Interviewer: The target is the UPF0033 domain-containing protein from Poribacteria bacterium.

Target sequence: MRIKQEEEEESRRKTRRSRPARKPKVVKETKPVEEIVDSLDLKGVACPFNYVQAKVRLETMDIGQLLEVTIDDGEPIENVPKSLTNDGHEIVDTKKVGKHYRLTVRKGE

Starting minibinder sequence: SDEEILKAAEKELGQLPPEIQKEIIRIIEENKDDPREVVRRVAELAKKNGVDKQEEAAAIAYAYLKIKMRKS

Designer: All the structures and binding effects we discuss are predicted by computation, not measured in a laboratory.

Interviewer: What does E55→A do in the binder? That glutamate has no lasting contact with the target.

Designer: Computed binding is essentially unchanged, so the starting design stays. Alanine makes no stable contact either, which probably explains why the swap matters so little.

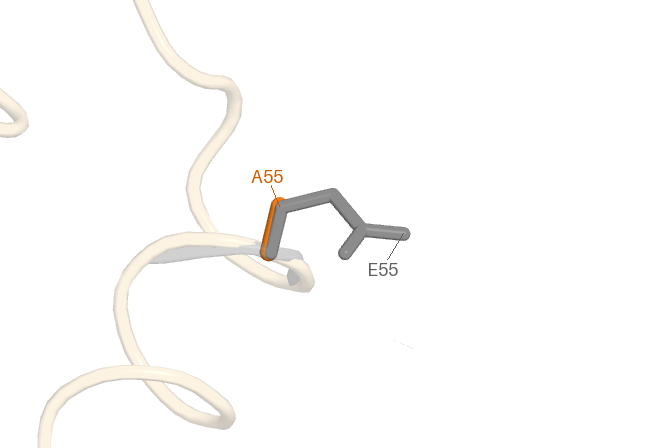
E55→A is shown with the old side chain gray and the new one orange; target residues, blue in close-ups, are too distant to appear here. In every panel, a dashed line is a polar contact in that particular model; the discussion ignores those that don't recur across predictions.

Interviewer: What about K53→V + Y64→N, in binder helix 4? K53 forms a salt bridge with target D41 and a hydrogen bond to the K43 backbone. Y64 lies against target K55, V56 and E59, hydrogen bonding to E59.

Designer: Predicted binding is far weaker, and the binder has no reliable placement. Shortening both side chains probably removes important anchors, though this variant cannot separate their effects.

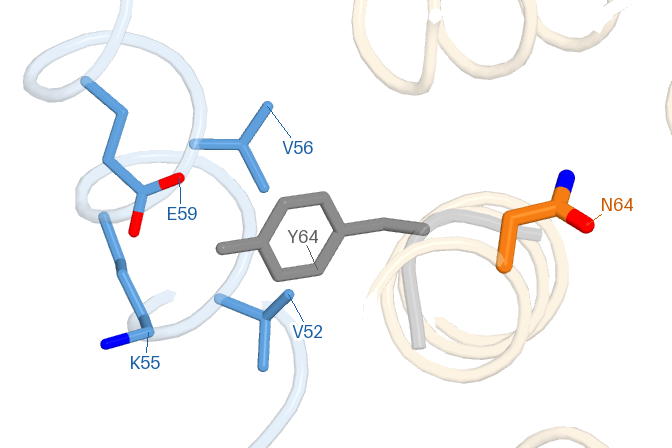
Y64→N is overlaid on the earlier design's pose, beside target V52, K55, V56 and E59.

Interviewer: And N31→T + A61→S? N31, in helix 2, has no regular target partner, while A61 rests against target F49 and V52.

Designer: Computed binding goes up, making this the best design so far, and both edits carry forward. T31 still has no partner, and S61 touches the same two residues. The contacts don't explain the gain, and neither edit can take sole credit.

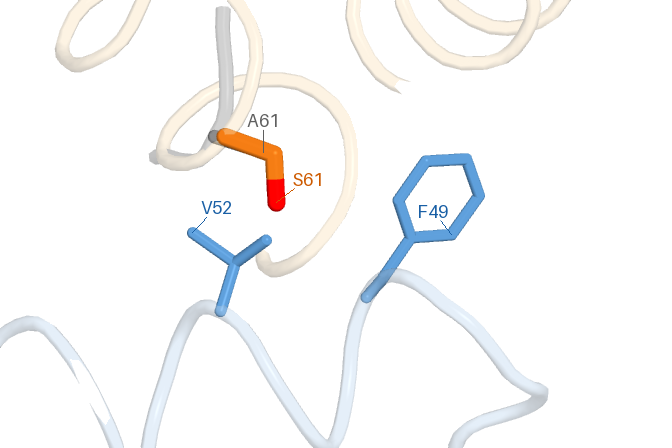
A61→S is shown with target F49 and V52.

Interviewer: On that background, how does A57→N + A58→F fare? These helix 4 alanines touch target Q53 and F49, respectively.

Designer: The pair is predicted to impair binding severely. No dependable bound arrangement emerges. My inference is that the helix sits too close to the target for one or both larger side chains.

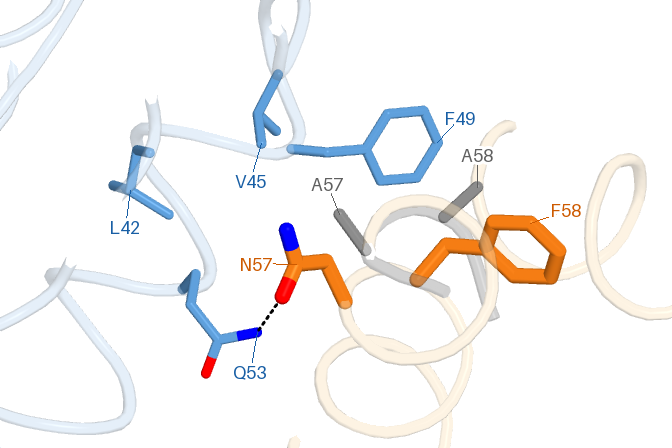
A57→N + A58→F is shown among target L42, V45, F49 and Q53.

Interviewer: Take A58→M + I60→D. A58 meets target F49, and I60 just grazes target Q53.

Designer: Computed binding goes down. Both new residues keep those contacts, but binder A8 loses F49. Methionine may disturb the fit around that ring, or aspartate's charge may be unwelcome at the interface edge.

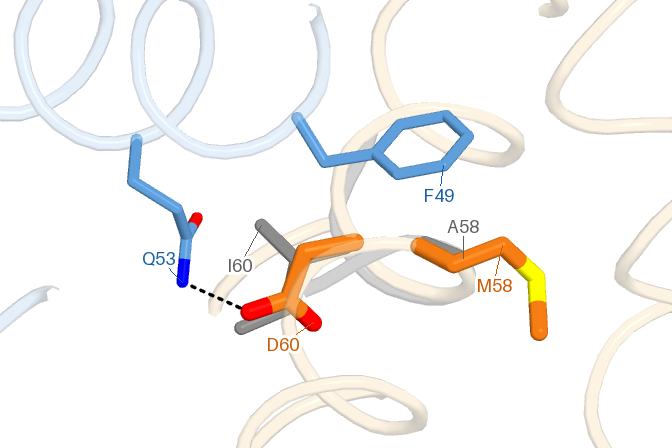
A58→M + I60→D appears with target F49 and Q53.

Interviewer: What happens with Q54→K + K68→E? Q54 hydrogen bonds to the backbone of target A46, and K68 sits near another positive charge, target K55.

Designer: Predicted binding is weaker. K54 lies against target G44 without the hydrogen bond, and E68 finds no stable partner. Losing the bond probably outweighs any relief from charge repulsion, though the edits aren't separated.

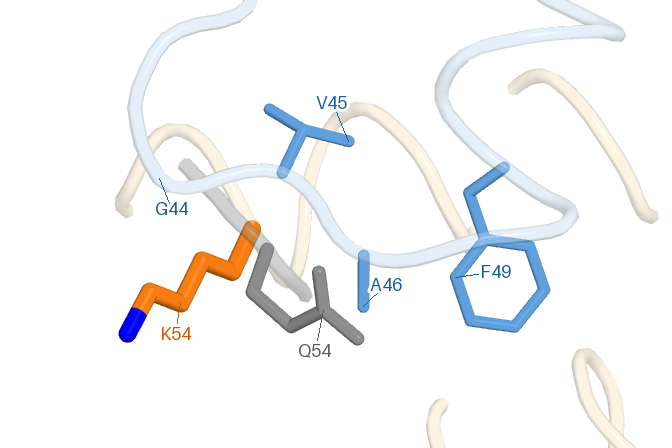
Q54→K is shown beside target G44, V45, A46 and F49.

Interviewer: How about A57→V alone, where alanine meets target Q53?

Designer: Computed binding goes down sharply, and the binder's position becomes uncertain. Valine adds only two methyl groups, but it branches next to the backbone. That likely crowds a tight space, and it also suits a helix less well.

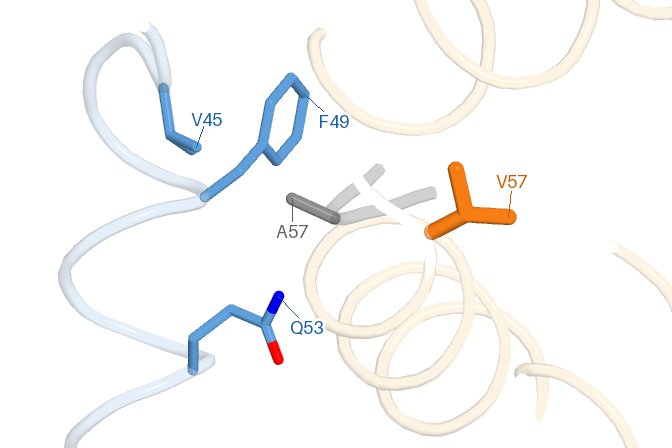
A57→V is overlaid on the earlier design's pose, with target V45, F49 and Q53.

Interviewer: And K53→Y? In the best design so far, this lysine pairs with target D41, hydrogen bonds to the D41 and K43 backbones, and lies along L42 and V45.

Designer: Predicted binding is much weaker. Tyrosine trades that whole network for contact with target R2, while binder Q54 picks up F49. The site seems to favor lysine's flexible reach and charged tip, which can serve a carboxylate and backbone oxygens together.

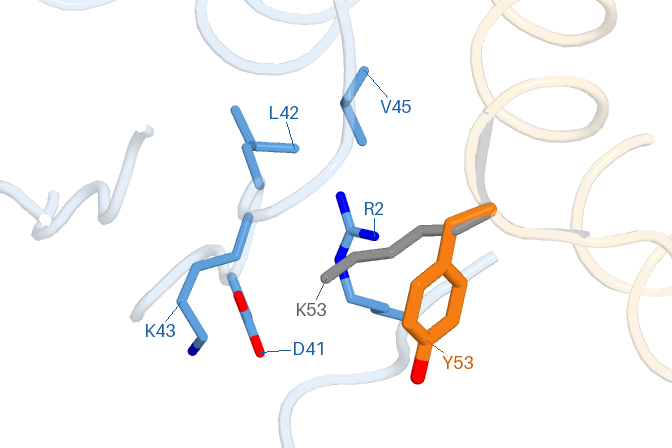
K53→Y is shown with target R2, D41, L42, K43 and V45.

Interviewer: What does S61→D do? The serine sits against target F49 and V52.

Designer: It is predicted to impair binding greatly. Aspartate keeps both contacts and adds a hydrogen bond to target Q53. Binder Q54 gains F49, but A9 loses it, and K53 loses target L42. Burying a charge beside hydrophobic residues probably costs more than the new bond returns.

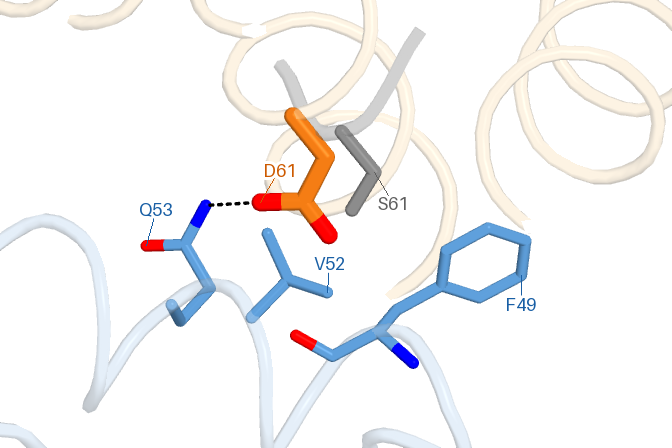
S61→D appears beside target F49, V52 and Q53.

Interviewer: Consider Q54→R, at the glutamine that bonds to the target's A46 backbone.

Designer: Computed binding goes down. Arginine only brushes target G44, although binder Y64 gains contact with V52. Both positive replacements lose the backbone bond, suggesting that glutamine's neutral amide has the appropriate reach.

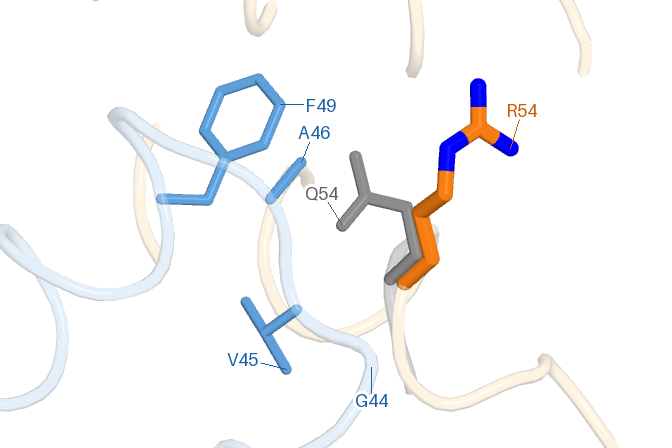
Q54→R is shown with target G44, V45, A46 and F49.

Interviewer: What about I5→V + I60→H? I5, in helix 1, touches target P48, Y51 and V52, while I60 skims target Q53.

Designer: This variant has weaker predicted binding. V5 retains only P48. H60 settles against target Q53 and V56, and binder Q54 gains F49. Those additions may not repay the lost hydrophobic coverage, though histidine could carry its own cost.

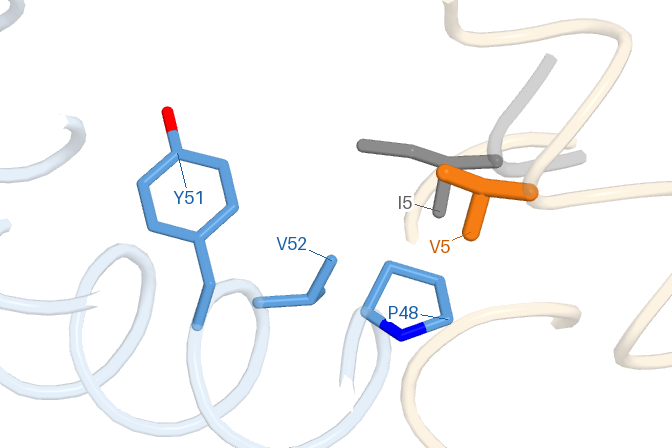
I5→V is shown against target P48, Y51 and V52.

Interviewer: And P35→K? This helix 3 proline has no persistent target contact.

Designer: Predicted binding is stronger, so K35 joins T31 and S61 in the best design so far. The lysine makes glancing contact with target E59. Attraction between opposite charges may help, as might a local backbone change from replacing proline.

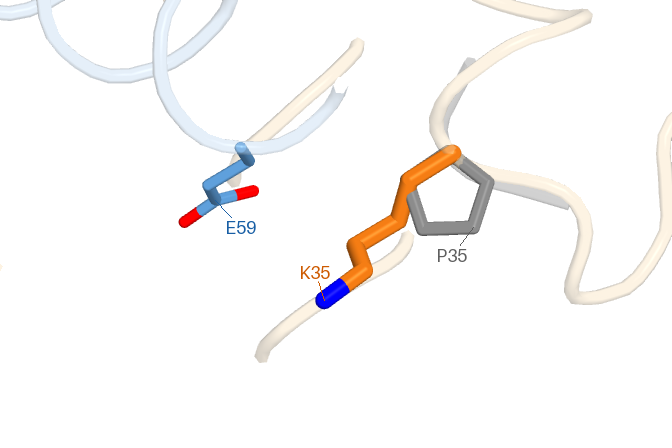
P35→K appears with target E59.

Interviewer: From there, what does K53→P do? The lysine still has its salt bridge to target D41 and its backbone hydrogen bonds.

Designer: Computed binding goes down. Proline only grazes target K43 and V45, while binder A57 gains V45. Losing lysine's polar network is again the likely cause, but the contacts don't explain why proline costs less than tyrosine.

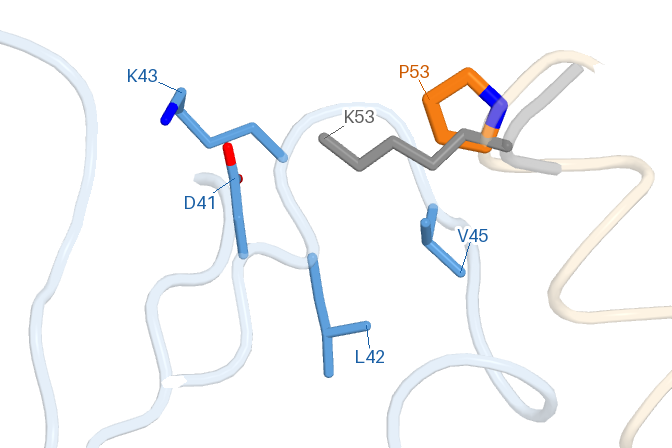
K53→P is shown with target D41, L42, K43 and V45.

Interviewer: How does Y64→F fare? The tyrosine lies across target K55, V56 and E59 and hydrogen bonds to E59.

Designer: It is predicted to impair binding. Phenylalanine keeps the ring contacts but loses the bond. Since only the hydroxyl is removed, that bond appears to contribute.

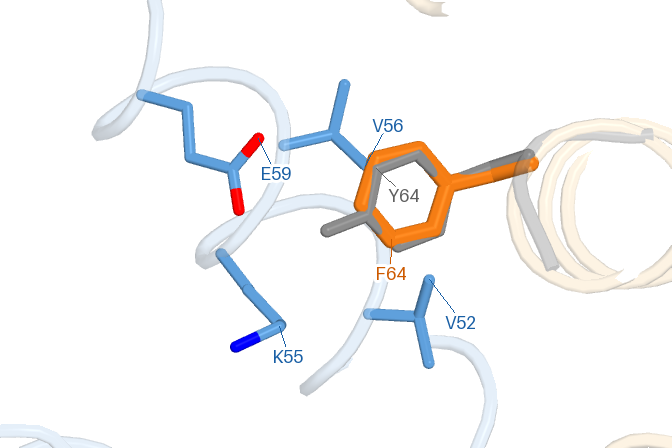
Y64→F appears beside target V52, K55, V56 and E59.

Interviewer: Take A8→M + A57→G. A8, in helix 1, touches target F49, and A57 touches target Q53.

Designer: Predicted binding is weaker. M8 reaches target P48 as well as F49, while G57 only brushes F49 and Q53. Binder I5 loses Y51, and K53 loses its packing against D41 and L42, suggesting that the binder sits differently.

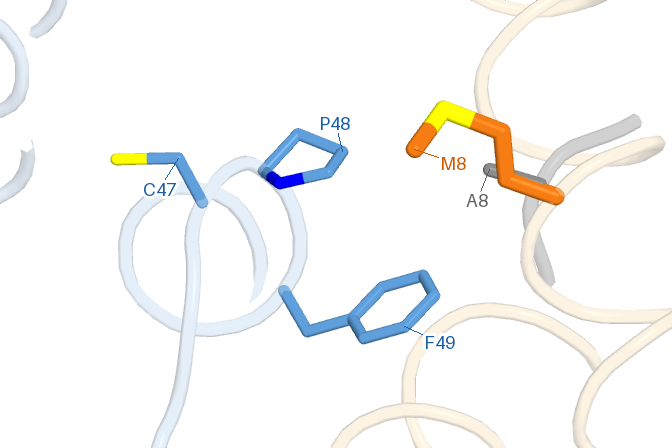
A8→M is shown with target C47, P48 and F49.

Interviewer: What about D33→Y + I60→V? D33 is in a binder loop with no regular target partner, and I60 now rests on target Q53.

Designer: Computed binding goes down. Y33 finds no partner, and V60 still meets Q53, so the contacts offer no explanation, and either edit could be responsible.

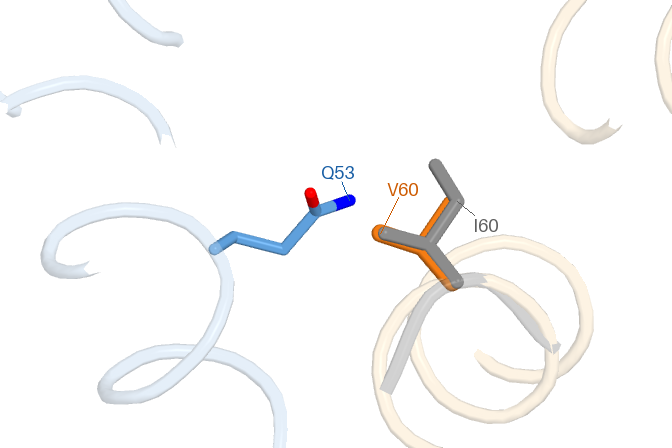
I60→V appears beside target Q53.

Interviewer: And A57→G by itself, removing the methyl group that meets target Q53?

Designer: The edit is predicted to impair binding. Glycine skims target F49 and Q53, and binder I5 and K53 lose the same contacts as in A8→M + A57→G. Glycine alone is therefore enough to produce those losses. Alanine probably fills a small space while steadying the helix.

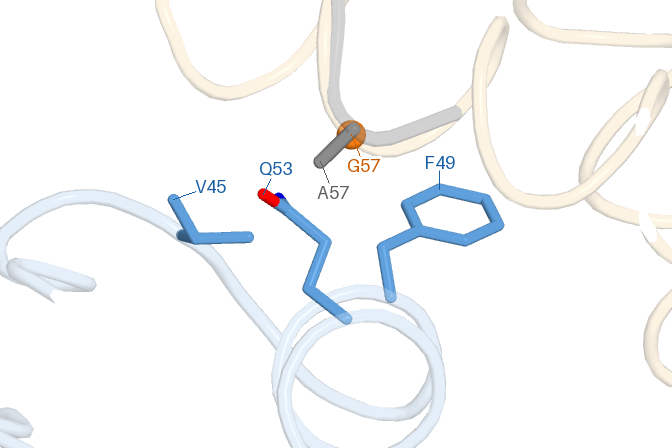
A57→G is shown with target V45, F49 and Q53.

Interviewer: Which design comes out best overall?

Designer: The one carrying N31→T + P35→K + A61→S. Its predicted binding is stronger than the starting design's, and its interface is modelled with confidence.

Final sequence: SDEEILKAAEKELGQLPPEIQKEIIRIIEETKDDKREVVRRVAELAKKNGVDKQEEAAAISYAYLKIKMRKS

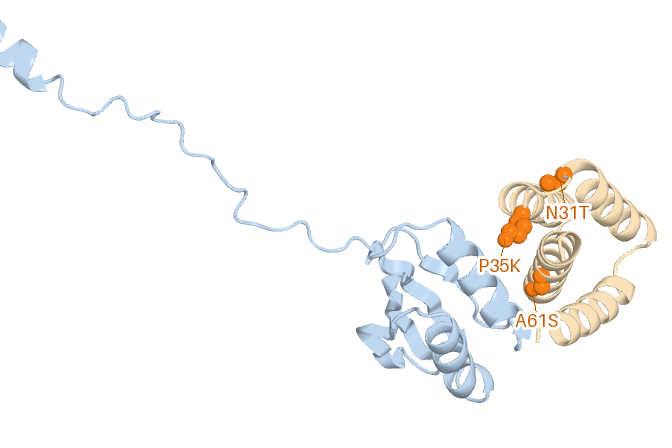
The whole final complex shows the target in pale blue and the binder in pale orange, with side chains that differ from the start as orange spheres.

Interviewer: What does this target want from a binder?

Designer: The predictions favor a close fit around target F49, supplied by binder A8, A9, E12, Q54, A58 and S61, with the hydrophobic I5 covering target P48, Y51 and V52. Polar anchors flank that patch: lysine at 53 for target D41 and the nearby backbone, glutamine at 54 for the A46 backbone, and tyrosine at 64, with its hydroxyl, for E59. Lysine at 35, also near E59, is favored over proline.

They also favor keeping the close face of helix 4 small, with alanine at 57, probably alanine at 58, and an uncharged residue such as serine at 61. They argue against valine or glycine at 57, a negative charge at 61, and giving up the anchors' hydrogen bonds, even when a replacement makes new contacts.